The target is a phage tail assembly protein.

Target sequence: MPLKPLLLNKKTFTFRDGQSVELHEPTLFQLQKANKAGDDVAQIKSLLFDCTMGELDERFLNGLPLEEFERLAKLVSEFRGIDSKNLDRV

Starting nanobody (VHH), numbered sequentially along the chain: QVQLQESGGGLVQAGGSLRLSCAASGNLSLFGAIGWYRQAPGKERELVASIIGFDDTDYADSVKGRFTISRDNAKNTVYLQMNSLKPEDTAVYYCAAASFASQFLPVLRESDYKYWGQGTQVTVSS

In silico complex, binder last:
Amino acid sequence: MPLKPLLLNKKTFTFRDGQSVELHEPTLFQLQKANKAGDDVAQIKSLLFDCTMGELDERFLNGLPLEEFERLAKLVSEFRGIDSKNLDRV
Amino acid sequence: QVQLQESGGGLVQAGGSLRLSCAASGNLSLFGAIGWYRQAPGKERELVASIIGFDDTDYADSVKGRFTISRDNAKNTVYLQMNSLKPEDTAVYYCAAASFASQFLPVLRESDYKYWGQGTQVTVSS
């Protein structure tokens, strides 16, 4: 029997106007694709498109306030998982 | 176009302290990693401290317990607090940054840091 695809972890993001979208953790393929996409903004857009199954497309993302785009980028970063705090950090 | 600018270097006696600053022209929160490298005369450049993602810090063994990397996103600046300085810490210190997706690499190498400052000299006299 072939292995079934794993369920991806997900997080909900809520925009300032109350709209919401579900983000799934990036797959290895999605990360490799983003790494080739160009600069930081292009990489974040690539991940946001893939991690929302296309719901956050380029037209929508290009219209976002910078602060909302940064909040989305931070949420994607949180899927990294490992959080090695130094001893004196809280 | 991302630009990084170090400041805070200088001459200090052994046992002293310095704080280096790295101001970024781009949005610091969009980098996948940012860190400090140093290069002493006649030696290869080496990683001193890094922040991967937003708060995952790492240090070279030679500086653990003495140096602290920190970030102030409101000022778009990264700091390296250097305490208990030794003559062996004498080097040019460089701020460097890697792209957003680089934070997901299993290992970051020097070549993954695409943006570099011009360096600031730290000299620790005995």

Every structure and binding outcome described here comes from computation, not from experiment.

Trial 1 introduces A101L in the binder's CDR3, and predicted binding is stronger. Alanine lies against target A34 and N35 and makes a backbone hydrogen bond to target Q43. Leucine keeps that packing and rests against Q43 instead of bonding to it, so the larger side chain probably fills this helical surface better. Binder S99 and F100 lose hydrogen bonds, while binder F104 reaches target P26 and binder Y115 bonds to target D40. This design becomes the parent sequence, the baseline for further replacements.

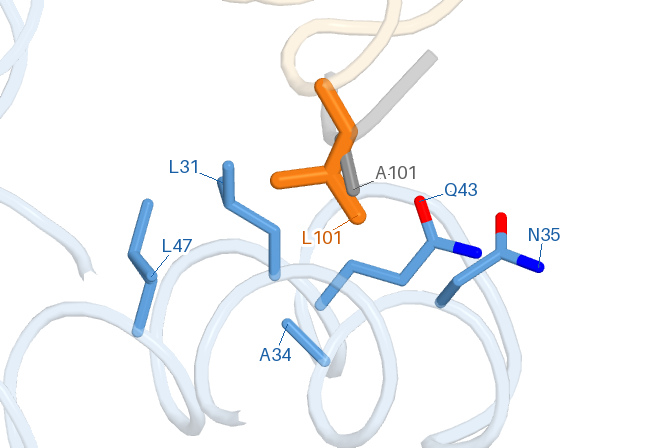
A101L beside target L31, A34, N35, Q43 and L47, with the old side chain gray, the new one orange and target residues blue. Here and below, any dashes link polar atoms that lie close in one sampled model; the description keeps to bonds found in a majority of the models.

Trial 2 combines I52T+F104V+L108V, which is predicted to be very damaging. In the parent sequence, binder I52 touches target R80 and S84, binder F104 sits among target P26, L31, V76 and R80, and binder L108 pairs backbones with target L87. The variant cannot be placed reliably on the target. Loss of the large F104 ring is a plausible cause, though it is not isolated, and the set is dropped.

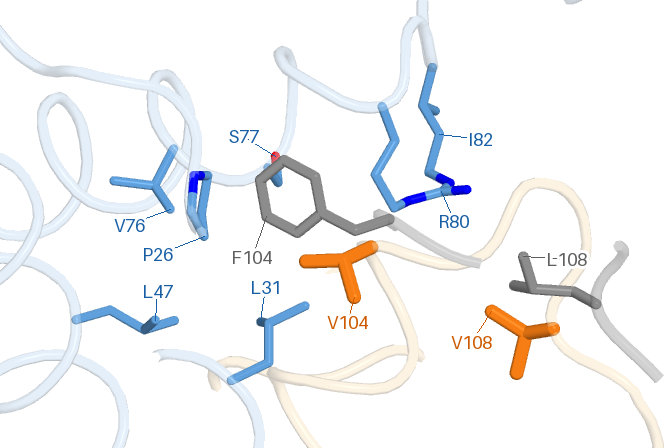
F104V and L108V with target P26, L31, V76, R80 and I82.

In trial 3, Q103H is predicted to be harmful. The binder's glutamine lies against target S77 and R80, hydrogen bonding to the serine and, through its backbone, to the arginine. Histidine keeps only the S77 packing, and binder I52 and D56 also lose their hold on R80. The rigid ring seems unable to reproduce glutamine's bonding geometry, and Q103 stays.

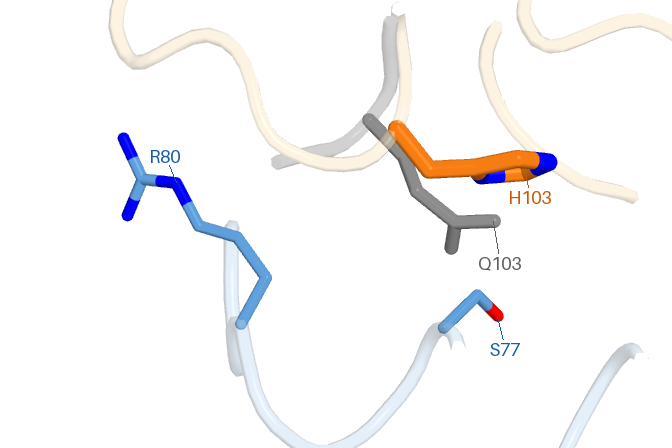
Q103H next to target S77 and R80.

Trial 4 makes I52L+V107R+L108I, and the predicted effect is positive. The replaced residues actually lose contact: binder L52 only grazes target R80, and binder positions 107 and 108 let go of target L87. Elsewhere, binder F54 gains packing against target A73, and binder D55 forms a salt bridge with target K74. CDR2 may sit better along this helix, but no single replacement can be credited. All three enter the parent sequence.

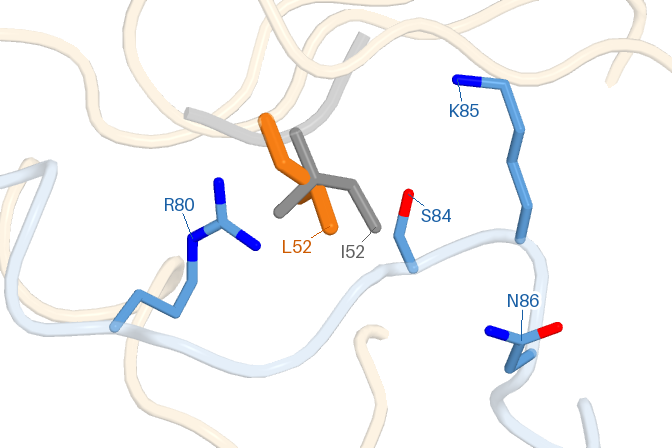
I52L with target R80, S84, K85 and N86.

With T57S+F100W+F104L in trial 5, predicted binding is much weaker. Binder W100 touches the same target residues as phenylalanine, namely I44, L47, A73 and V76, and binder position 57 had little contact to lose. Binder L104 meets target L31 and S77 but gives up P26, V76 and R80, and binder Q103 loses its bond to S77. Leucine may underfill its site, or tryptophan may crowd the loop. The parent sequence stands.

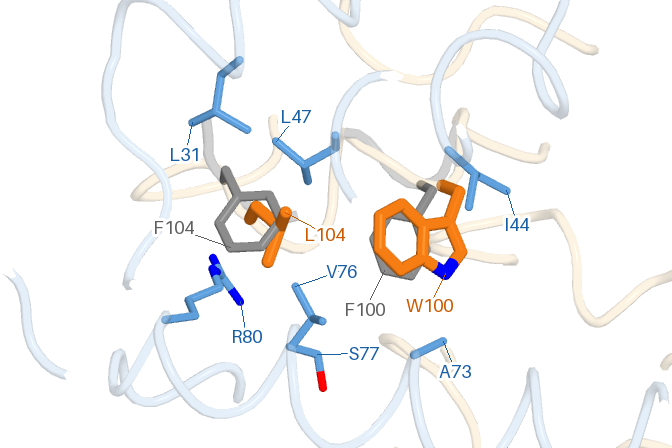
F100W and F104L among target L31, I44, L47, A73, V76 and R80.

Trial 6 tests L30M in CDR1, and it is predicted to be harmless, with no clear gain. Methionine covers the same hydrophobic patch as leucine, target V41, I44 and F69, and also reaches target D40. Either nonpolar side chain appears to suit the patch. The parent sequence keeps leucine.

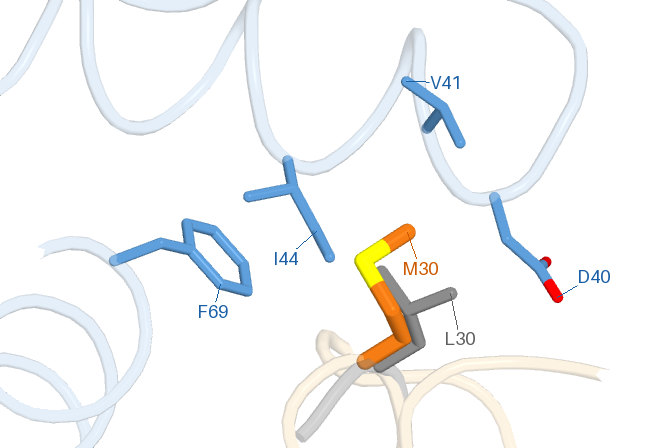
L30M with target D40, V41, I44 and F69.

Trial 7 is the reversion L52I, which leaves predicted binding about the same. Isoleucine restores packing against target R80, but the salt bridge from binder D55 to target K74 disappears. These changes may offset each other, and the replacement is not adopted here.

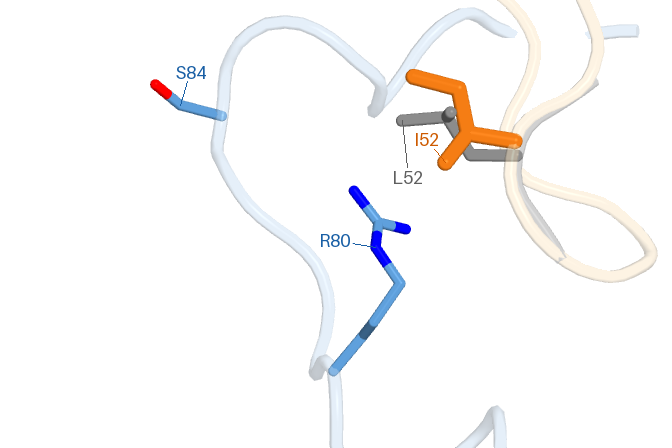
L52I beside target R80 and S84.

For S29F+D56I+D58N, trial 8, the predicted effect is negative. Binder D56 trades its salt bridge with target R80 and its hydrogen bonds to target S84 for isoleucine packing against target I82. Binder position 29 moves from target E70 to L66, and binder N58 meets target S84 and L87. The nanobody shifts, with its F31 gaining target I44 and F69, its L30 losing target V41 and I44, and its N27 losing a bond to target E70. The new packing apparently fails to repay what is displaced, and none of the set is kept.

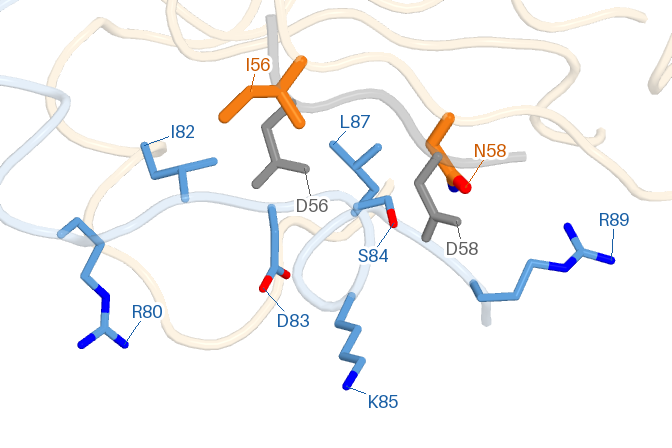
D56I and D58N near target R80, I82, D83, S84 and L87.

In trial 9, D56T is predicted to be tolerated, with essentially no change. Threonine only brushes target D83 and S84, and the salt bridges to target R80 and, from binder D55, to target K74 are lost. However, aspartate also sits close to the like charge of D83. Relief of that repulsion, with new packing of binder L47 against target L87, may compensate. D56 remains in the parent sequence.

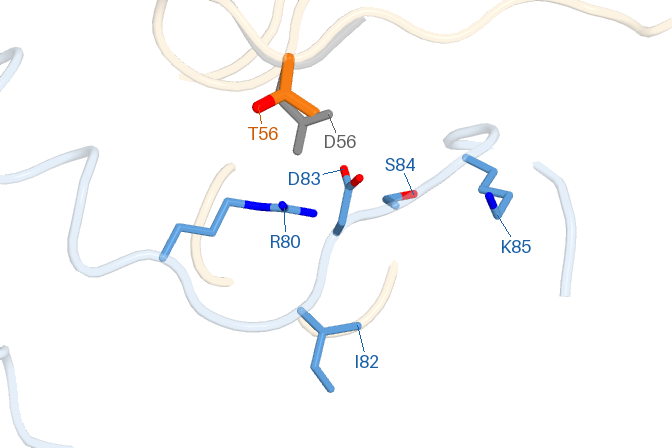
D56T with target R80, I82, D83, S84 and K85.

Trial 10 brings L30Q+D58N+Y115A, and predicted binding is far weaker. Binder Q30 barely reaches target D40 and I44, where leucine covers target V41, I44 and F69. Binder A115 loses tyrosine's hydrogen bond and packing with D40, while binder position 58 makes no lasting contact either way. A polar group at a hydrophobic patch and the loss at D40 could both contribute. The set is discarded.

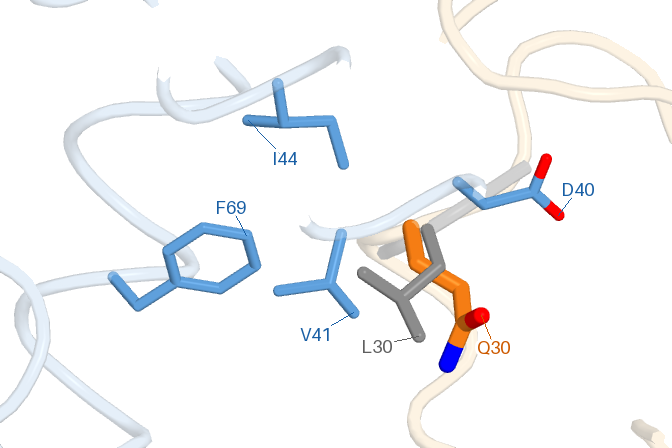
L30Q beside target D40, V41, I44 and F69.

Trial 11 introduces F104Y, which is predicted to be harmful. Tyrosine still rests against target P26, L31 and R80, but it hydrogen bonds to the backbone of target V76 instead of packing against that residue. In this largely nonpolar site, the bond probably does not cover the cost of taking a hydroxyl out of water. The binder keeps F104.

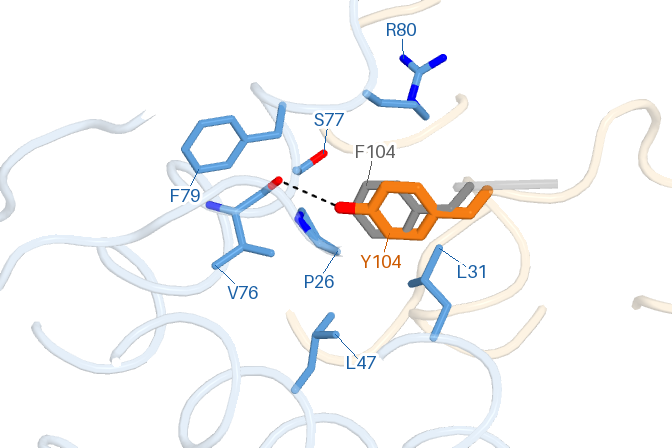
F104Y among target P26, L31, V76, F79 and R80.

The predicted effect of L30T+T57Q+F104V in trial 12 is strongly negative. No dependable bound arrangement emerges, so the new contacts are unknown. In the parent sequence, binder T57 only skims target S84 and K85, whereas binder L30 and F104 both occupy hydrophobic sites. Shortening those two side chains together is the likelier explanation, and the parent sequence is unchanged.

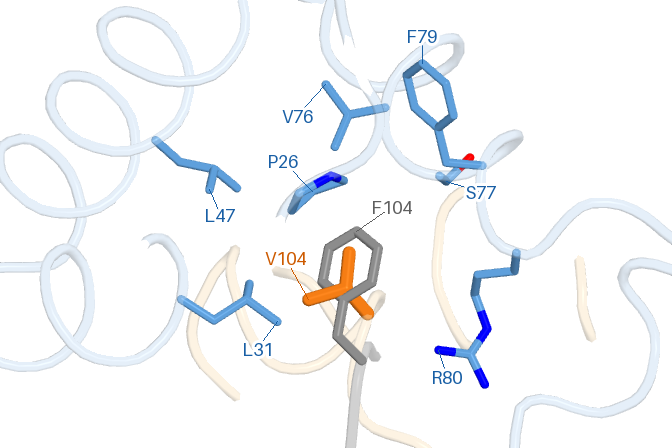
F104V with target P26, L31, L47, V76 and R80.

Trial 13 tests F54W+D55W+K114A, and predicted binding is weaker. Binder W54 touches only target K74, where phenylalanine also covers target A73 and S77. The other replacements remove salt bridges, from binder D55 to K74 and from binder K114 to target D40, and make no stable contact in return. Added bulk seems a poor exchange for these charge pairs, and the set is left behind.

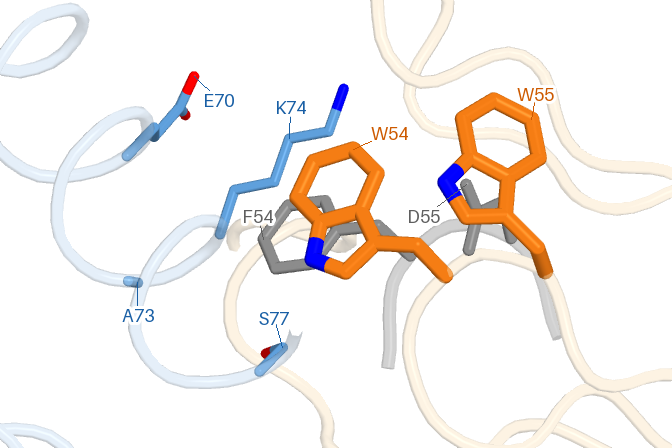
F54W and D55W along target E70, A73, K74 and S77.

In trial 14, D56H+F100L+Y115F is predicted to be severely damaging. The binder loses the acid that pairs with target R80, the ring lying among target I44, L47, A73 and V76, and the hydroxyl available to bond with target D40. Its position on the target is too uncertain to show which loss matters most. Nothing carries forward.

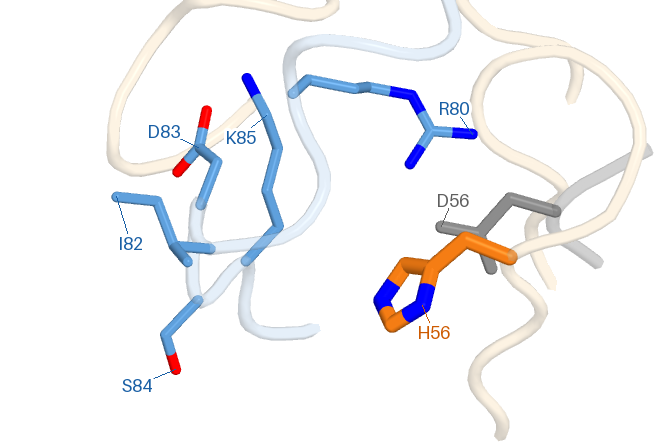
D56H near target R80, I82, D83, S84 and K85.

Trial 15 combines L30M+L52I+F54Y, which is predicted to be helpful. Binder M30 keeps target V41, I44 and F69, binder I52 regains target R80, and binder Y54 retains target K74 but not A73 or S77. Binder N27 adds packing with target E70 and binder Q103 a backbone bond to R80, while binder D55 loses its salt bridge. L30M and L52I each made little difference alone, so the gain may come from F54Y or from the combination; the contacts do not settle this. All three join the parent sequence.

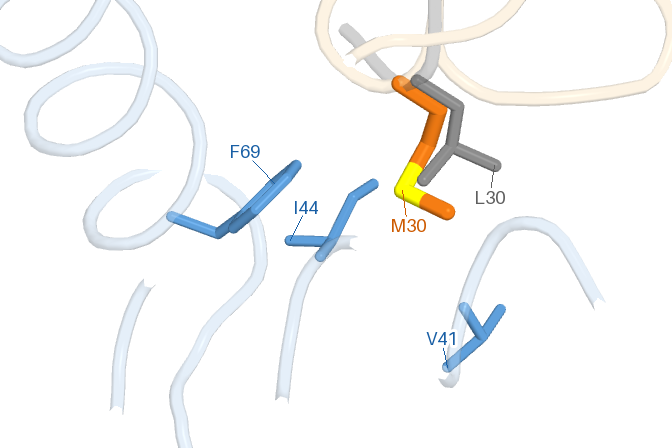
L30M against target V41, I44 and F69.

With Y54F+Q103S+K114D in trial 16, the predicted effect is strongly negative. Binder S103 keeps the backbone bond to target R80 but loses glutamine's packing and its bond to target S77, presumably for lack of reach. Binder D114 breaks the salt bridge with target D40 and carries the same charge as that former partner. Binder F54 regains S77. The losses in CDR3 are plausible causes, though neither is isolated, and the parent sequence holds.

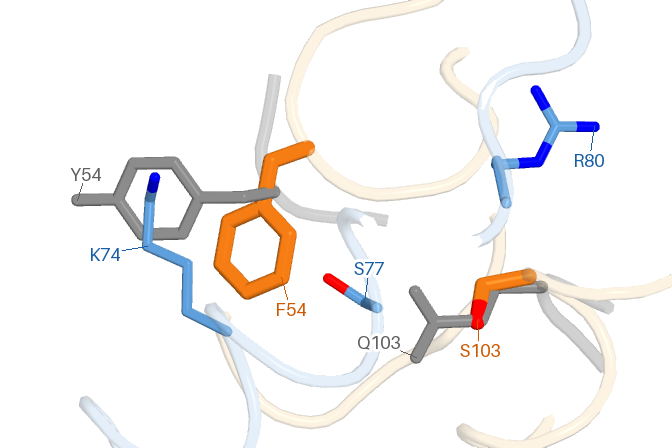
Q103S and Y54F with target K74, S77 and R80.

Trial 17 makes S29A+M30L+I52V, and predicted binding is weaker. Binder A29 loses serine's contact with target F69 and E70, binder L30 keeps only target I44, and binder N27 leaves target L66. Binder V52 still meets target R80. Leucine covers the whole patch in earlier designs, which suggests a general loosening of CDR1 more than a poor fit of leucine itself. These replacements are not kept.

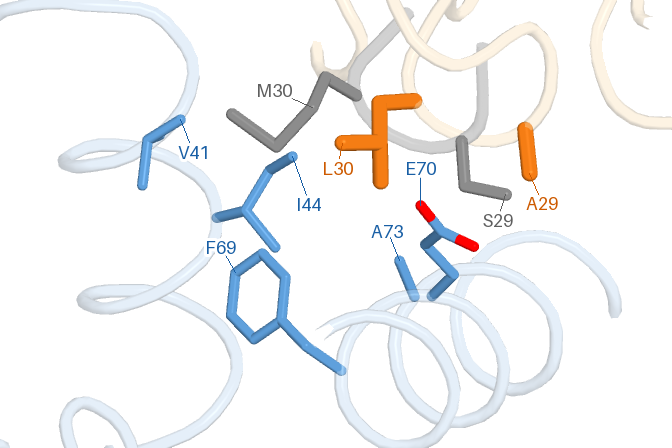
M30L and S29A beside target V41, I44, F69, E70 and A73.

The best design overall comes from trial 15. It differs from the start by L30M+F54Y+A101L+V107R+L108I, its predicted binding is far stronger, and its interface is modelled with confidence.

Final sequence: QVQLQESGGGLVQAGGSLRLSCAASGNLSMFGAIGWYRQAPGKERELVASIIGYDDTDYADSVKGRFTISRDNAKNTVYLQMNSLKPEDTAVYYCAAASFLSQFLPRIRESDYKYWGQGTQVTVSS

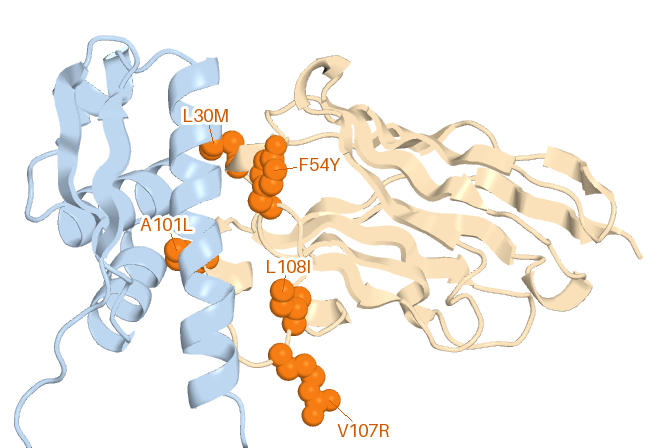
The whole final complex, with the target pale blue, the binder pale orange and side chains that differ from the start as orange spheres.

Against this target, the predictions favor a hydrophobic CDR3 core: binder F100 on target I44, L47, A73 and V76, binder L101 on target A34, N35, Q43 and L47, and binder F104 on target P26, L31, V76 and R80. Single replacements support leucine over alanine at 101, phenylalanine over tyrosine at 104, and glutamine over histidine at 103, where the binder hydrogen bonds to target S77 and R80. Evidence for F100 comes only from its contacts and from combined replacements.

Around that core, they favor methionine or leucine at binder position 30 for target V41, I44 and F69, with binder N27 and S29 beside target E70. The best design also sets binder I52 against target R80, binder Y54 against target K74, and binder K114 and Y115 at the acidic target D40. Binder D56 pairs with R80, but threonine is predicted to serve about as well. The predictions argue against adding a hydroxyl at binder position 104 and, on the less direct evidence of combined replacements, against shrinking positions 100, 103 or 104, making position 30 polar, or removing the binder's partners for target D40.